# Nanobody edits against the nucleotidase NT5C

The target is the deoxypyrimidine-specific 5' nucleotidase type C protein (NT5C) from Oxalobacteraceae, or possibly one domain of it.

Target sequence: MKPLIFLDFDDVIAIHPDYTSGVVLAALRSGKPHLATELWANVFHQELRANLERLHDEFEPSYVISSTWSTYLSRDEIQEVLIRGGLGFVAASLHSNWRSATEVGSYRVTDIAAWLRTNGATRPFTYVILDDLSSGRTLVDSVLEPYTVFCDEWVGFTEVQLERAVAILRAQRTT

Its site runs from a loop carrying P17, D18, Y19 and T20 into a helix that begins at S21, with D11, Y72, E153 and W154 close by. The binder is a 113-residue nanobody, numbered sequentially along its chain.

Starting sequence: DVQLVESGGGLVQPGGSLRLSCAASESIRYIRNLAWYRQGPGEQRELVAVIGIRGKTAYADSVKGRFTISRDNAKNMVYLLMSNLRPEDTAVYYCNRFLRGPWGQGTQVTVSS

Computed backbone of the complex, before any changes:
Amino acid sequence: MKPLIFLDFDDVIAIHPDYTSGVVLAALRSGKPHLATELWANVFHQELRANLERLHDEFEPSYVISSTWSTYLSRDEIQEVLIRGGLGFVAASLHSNWRSATEVGSYRVTDIAAWLRTNGATRPFTYVILDDLSSGRTLVDSVLEPYTVFCDEWVGFTEVQLERAVAILRAQRTT
Amino acid sequence: DVQLVESGGGLVQPGGSLRLSCAASESIRYIRNLAWYRQGPGEQRELVAVIGIRGKTAYADSVKGRFTISRDNAKNMVYLLMSNLRPEDTAVYYCNRFLRGPWGQGTQVTVSS
């Protein structure tokens, strides 16, 4: 059974001060997104992408997008952004129920818990949640906290966070 | 959270200019994604312009070359300078820090002869 990664973008893999979700949306609406080469080189931080790829290589997971970006972008647009931004392995491994965040202003814990109930009633999941302390605040002190790696604002999914994600996933395989 | 209040809208003739202002209740110095949006009657809200911390901008194609977004971190202000206004620019304009709410009341811009 493939483990799941609930993947946030901002302050997990997207930490750039100028190449942001607003610039992504402008590029997608321009009709010429391929010309935004600086955006695609920078929107997802290179070292954070590399750490996510290391997690991917060990576990071969499926991804559920748990980012506010999924409230404004379609599945096809999210896949395009991931591919252009150097996360094609994420785009190729999206779960069929590809997002947990569908409405602006919803709580992260509520969205992920609802996704797990809807998709896991007949089959237990092995999973990890990658989020930050701002958007992921409601995960603190929740039943989901033991499965969550909290990234720091402006820092993201570093090697320390990678090791925590690995530990969370390995523990679930042995129990 | 940061409150953002729009002002500066009004009635203007085609080809005219107008400057919209967005006042923030807290420091905007480290807010990485400040933007103007607009919504015409019966339309979806659309991105108009965005500005990053170090001043990188992006614009909707429909306003490129006519509109300029700027930020003044010392005054906690975001501006939209609109020039060569057209009737199709008629909308309620909103300032927001993210692609999501909460949204303010906005400021009405009407371009009419």

All structures here are computed models, and all binding outcomes are predictions drawn from them. Each design is made from, and compared with, the best so far, called the reference.

## CDR contacts from the target's loop to its helix

Design 1 changes K to N at position 56, in CDR2. The variant is predicted to be a worse binder than the reference. K56 packs on the target's D18 and Y19, while the N56 variant finds no reliable pose. Lysine's reach, or its positive charge near the acidic D18, may be what is missing.

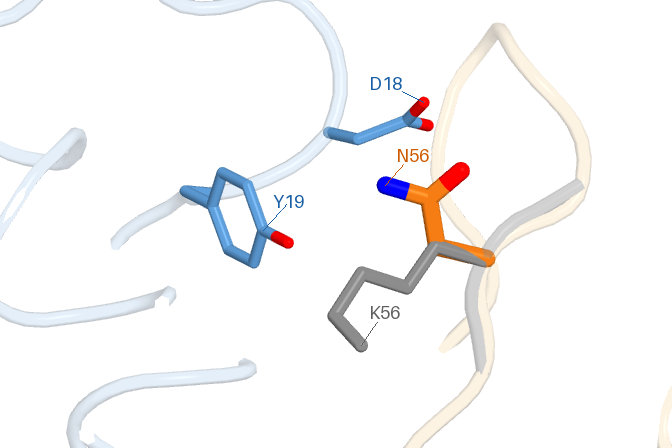
K to N at position 56, laid onto the reference pose near D18 and Y19, with the old side chain gray, the new one orange and target residues blue. Only one of the repeated predictions is pictured each time, with dashes for its possible hydrogen bonds; a bond that most other predictions lack is treated as absent in the text.

Design 2 changes N to D at position 33, in CDR1. The expected effect on affinity is detrimental. N33 hydrogen-bonds to the target's T20 and S21. Aspartate keeps the shape and adds a negative charge, but the variant's placement is too uncertain to show why it suffers.

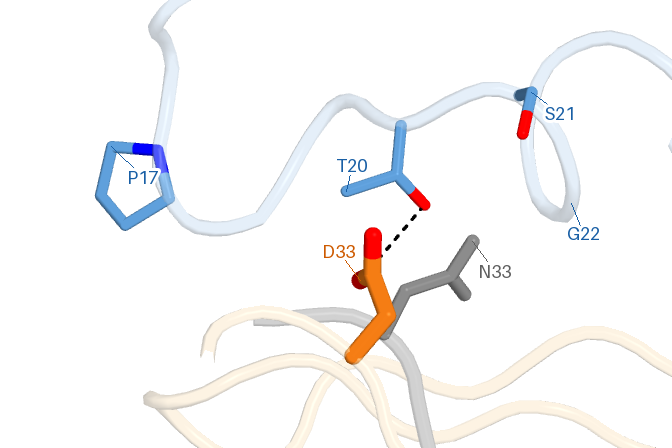
N to D at position 33, with the target's P17, T20, S21 and G22.

Design 3 combines G to H at position 55, K to H at position 56 and, in CDR3, L to M at position 99. Its modelled hold on the target is looser. In the reference, G55 grazes the target's D18, K56 lies against D18 and Y19, and L99 rests on L25 and Y72. With no dependable pose, the loss cannot be assigned to one edit.

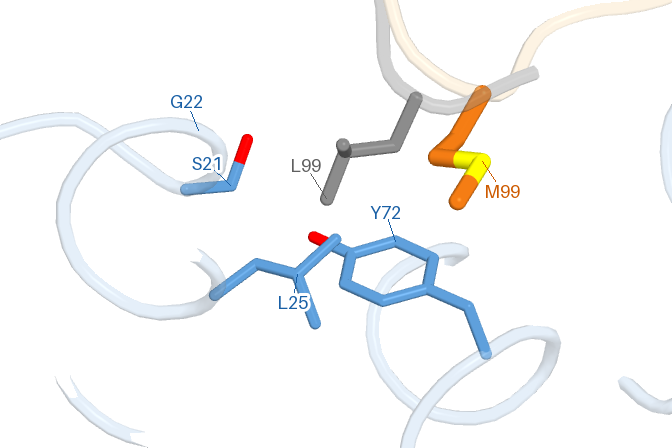
L to M at position 99, with the target's S21, G22, L25 and Y72.

## CDR2 and CDR1 around the target's P17 and T20

Design 4 combines G to R at position 52, I to L at position 53 and G to R at position 55. In the model, this seems to hurt binding. Both glycines lightly touch the target's loop, while I53 packs on P17 and W154 and makes backbone hydrogen bonds to P17 and D18. The variant has no trustworthy pose. Two arginines could crowd this close approach, though no edit is isolated.

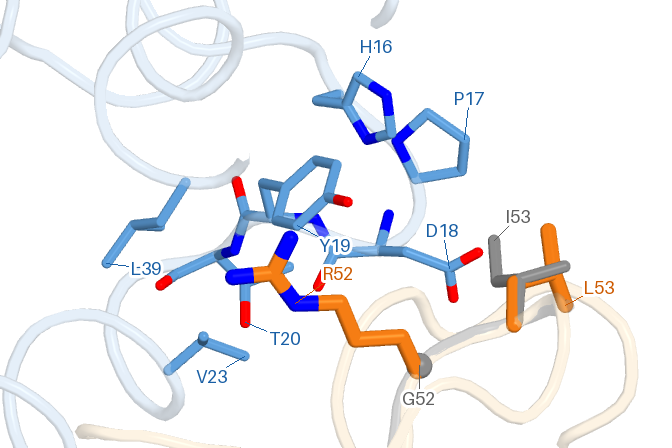
I to L at position 53 and G to R at position 52, laid onto the reference pose near the target's H16 to T20, V23 and L39.

Design 5 changes N to T at position 33. It is predicted to bind less well than the reference. Asparagine's hydrogen bonds to the target's T20 and S21 give way to an uncertain placement. Threonine is polar too, but its shorter, branched side chain may not reach the same partners.

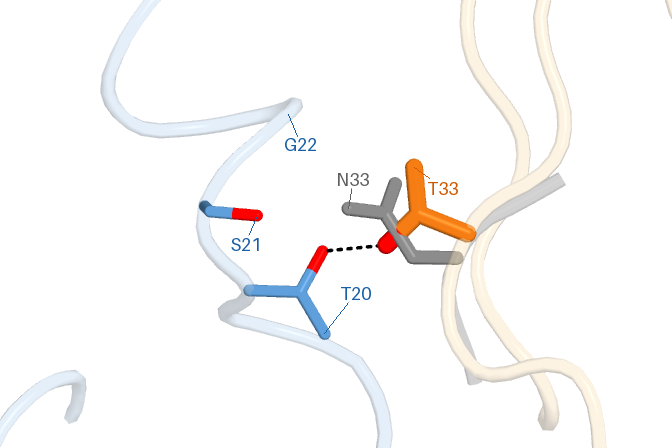
N to T at position 33, with the target's T20, S21 and G22.

Design 6 changes G to L at position 52. The computed effect on affinity is unfavorable. G52 just brushes the target's P17 and D18, and with leucine there the complex does not settle convincingly. The gap is probably too small for this side chain.

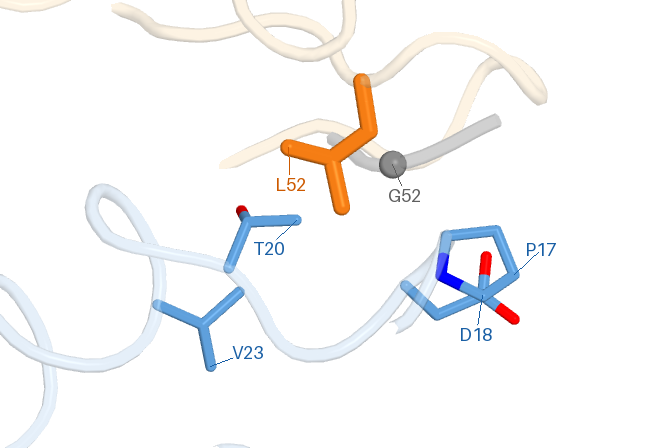
G to L at position 52, with the target's P17, D18, T20 and V23.

Design 7 changes G to A at position 52. Its predicted hold is far firmer, and it becomes the reference. A52 packs on the target's D18, which glycine only grazed. The backbones of the binder's I53 and R54 lose their hydrogen bonds to D18, the backbone of K56 gains one, and V50 leaves the target's V23. A methyl group plausibly fills the gap that leucine overfills, and may also steady CDR2.

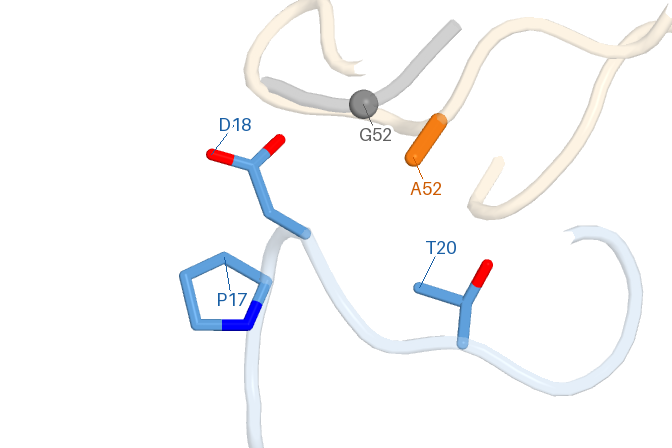
G to A at position 52, with the target's P17, D18 and T20.

Design 8 changes N to D at position 33, now alongside A52. By prediction, this seems to weaken binding. Both residues hydrogen-bond to the target's T20, S21 and the backbone of G22, and D33 adds packing on T20. These contacts do not explain the decline.

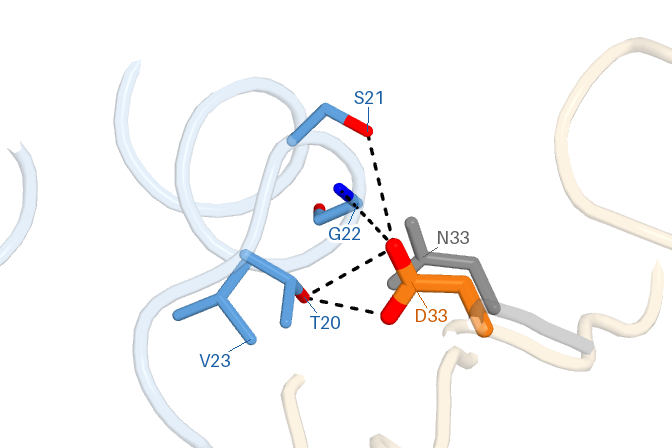
N to D at position 33, with the target's T20, S21, G22 and V23.

Design 9 changes R to H at position 32, in CDR1. The variant is predicted to be a far worse binder. R32 forms a salt bridge with the target's D11 and packs on T20 and W154, whereas H32 yields no credible pose. Histidine is shorter and mostly uncharged, so it probably cannot sustain that bridge.

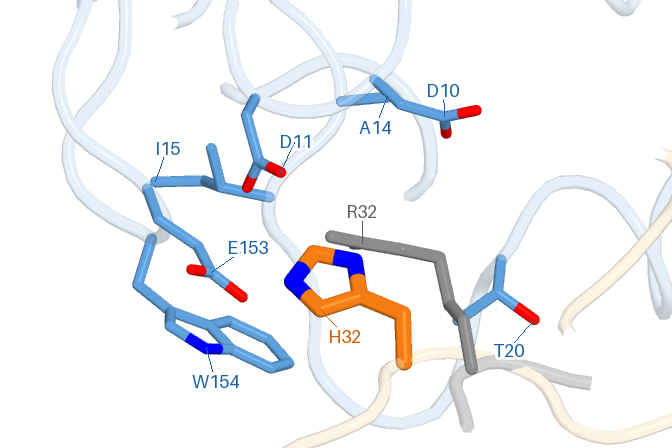
R to H at position 32, with target residues including D10, D11, T20, E153 and W154.

Design 10 combines N to D at position 33, K to L at position 56 and T to A at position 57. The expected effect on affinity is detrimental. D33 keeps asparagine's hydrogen bonds and adds packing on the target's T20. L56 keeps lysine's contacts and also reaches V23, while position 57 has no steady contact either way. The binder's R54 gains packing and a backbone hydrogen bond with D18. The added contacts do not account for the result, and the edit at position 33 is already unfavorable alone.

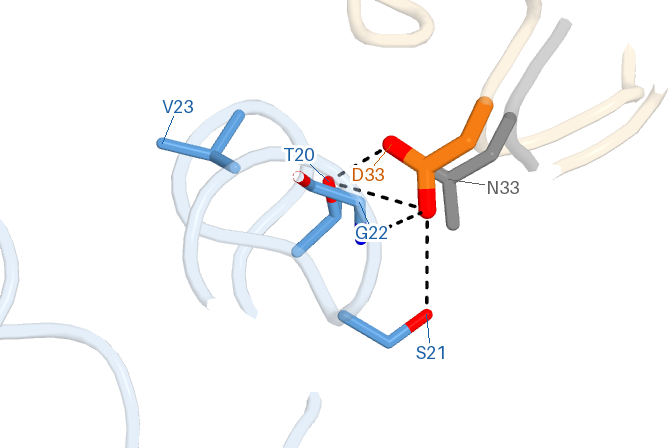
N to D at position 33 in the combined design, with the target's T20, S21, G22 and V23.

Design 11 changes K to V at position 56. Its modelled hold is looser than the reference's. Valine preserves the backbone hydrogen bond to the target's D18 and the packing on D18 and Y19. Elsewhere, the binder's R32 gains a salt bridge with E153, V50 regains V23, and the R54 backbone bonds to D18. Contacts again leave the decline unexplained, but the lost positive charge may matter.

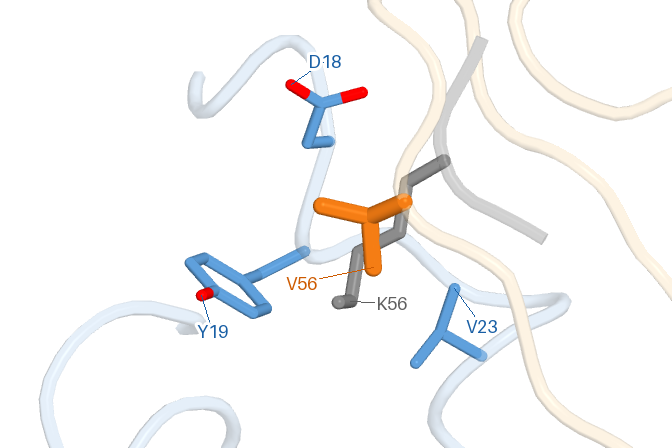
K to V at position 56, with the target's D18, Y19 and V23.

## The three CDRs around the target's helix

Design 12 changes F to H at position 98, in CDR3. This seems to help predicted binding, so H98 joins A52 in the reference. Both rings pack on the target's S21, G22, L25 and Y72. Histidine adds hydrogen bonds to S21, Y72 and the backbones of S21 and G22. The binder's R32 also gains a salt bridge with E153, while A58 loses its packing on V23. The smaller size, the new bonds or both may suit this partly polar patch.

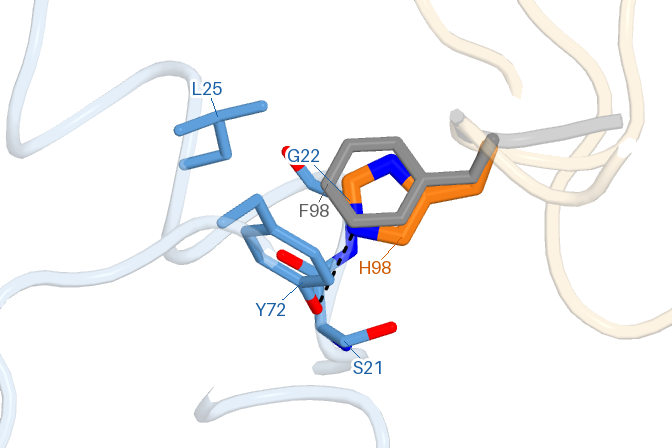
F to H at position 98, with the target's S21, G22, L25 and Y72.

Design 13 changes K to E at position 56. The variant is predicted to bind far worse. In this reference, K56 packs on the target's D18, Y19 and V23, and its backbone bonds to D18. With glutamate, no reliable pose emerges. Repulsion from D18 is a likely cause, consistent with the milder losses from neutral replacements.

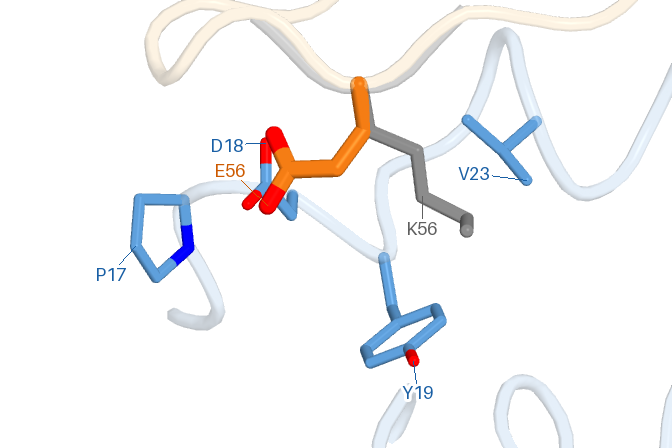
K to E at position 56, laid onto the reference pose near the target's P17, D18, Y19 and V23.

Design 14 changes N to D at position 33, now alongside A52 and H98. Essentially no effect on affinity is expected, and the reference stays. D33 retains the hydrogen bonds to the target's T20, S21 and G22 and adds packing on T20, while the binder's R32 loses its bridge to E153. The cost of this edit appears to depend on the surrounding sequence.

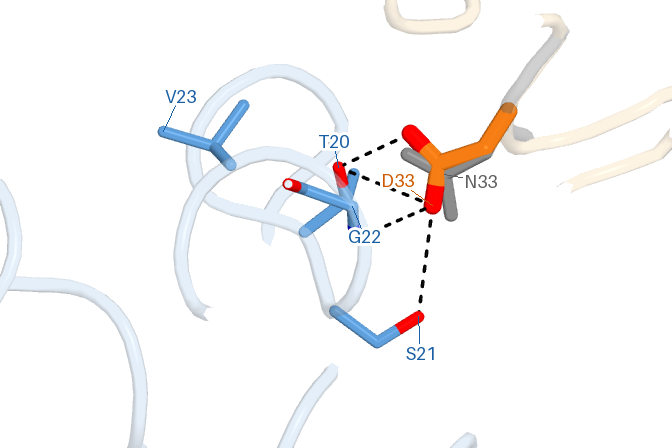
N to D at position 33 in the H98 background, with the target's T20, S21, G22 and V23.

Design 15 combines N to D at position 33, A to G at position 58 and H to M at position 98. Its predicted hold is firmer, and all three edits enter the reference. D33 keeps asparagine's hydrogen bonds, and position 58 skims the target's A26 before and after. M98 gives up histidine's hydrogen bonds and its S21 contact but still packs on G22, L25 and Y72. The binder's framework residue D61 gains a backbone-to-backbone hydrogen bond with R29. Flexible methionine may fit the helix well, but no single edit can take the credit.

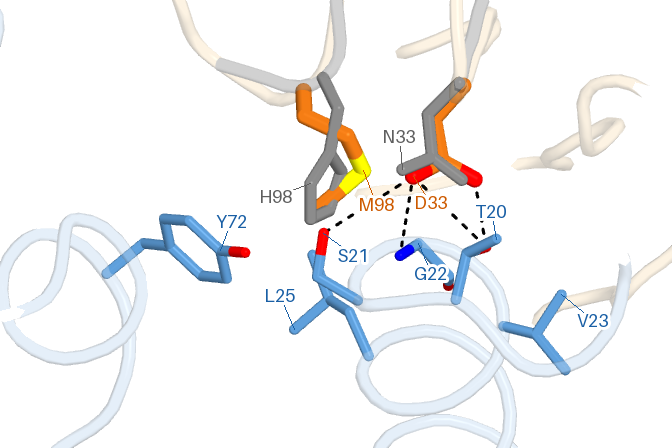
H to M at position 98 and N to D at position 33, with the target's T20 to V23, L25 and Y72.

Design 16 changes D to R at position 33. In the model, this seems to hurt binding severely. D33 hydrogen-bonds to the target's T20, S21 and G22 backbone, whereas the R33 variant cannot be placed with confidence. Arginine is probably too long, and it cannot accept hydrogen bonds from the start of the helix as aspartate and asparagine can.

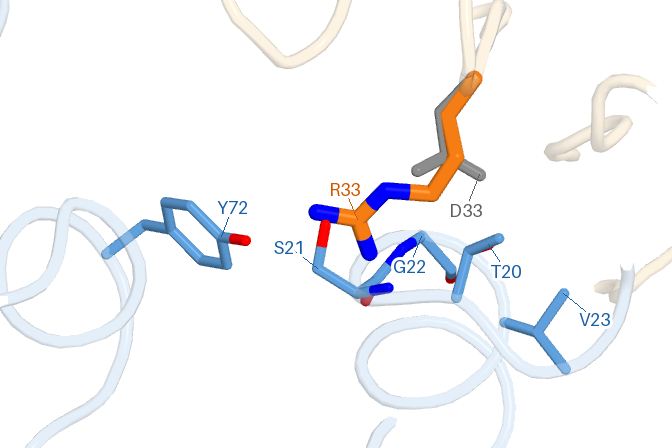
D to R at position 33, laid onto the reference pose near the target's T20 to V23 and Y72.

## The whole interface

Design 15 is the best overall. It carries D33, A52, G58 and M98, has a confidently modelled interface, and is predicted to bind far better than the starting nanobody.

Final sequence: DVQLVESGGGLVQPGGSLRLSCAASESIRYIRDLAWYRQGPGEQRELVAVIAIRGKTGYADSVKGRFTISRDNAKNMVYLLMSNLRPEDTAVYYCNRMLRGPWGQGTQVTVSS

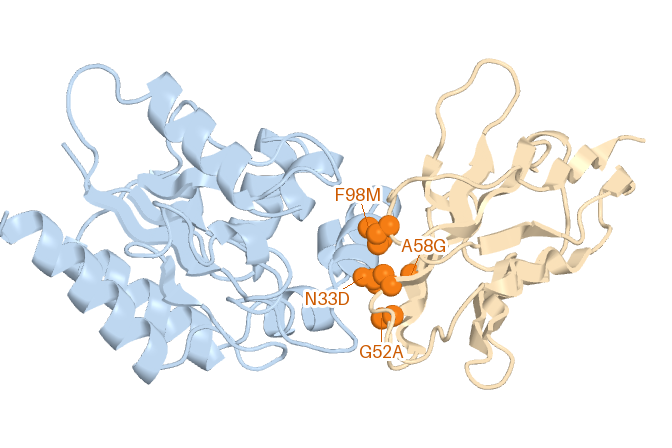
The final complex, with the target pale blue, the binder pale orange and the side chains that differ from the start as orange spheres.

Against the target's loop, the predictions favor a small alanine at binder position 52, packed on D18 and T20. They also favor keeping two positive residues: R32, bridging to D11, and K56, lying over D18 and Y19. The binder's I53 supplies packing on P17 and W154.

At the start of the target's helix, they favor a compact hydrogen-bond acceptor at position 33: asparagine, or aspartate in the later backgrounds. At position 98, histidine, or methionine together with D33 and G58, is preferred to phenylalanine against G22, L25 and Y72. Hydrogen bonds from that position appear optional. The binder's L47, V50 and L99 add hydrophobic packing on the helix and Y72.

The predictions argue against bulk at position 52, histidine at 32, threonine or arginine at 33, and neutral or especially acidic replacements at 56. Added contacts alone are a poor guide, since several designs gain them and are still predicted to bind worse.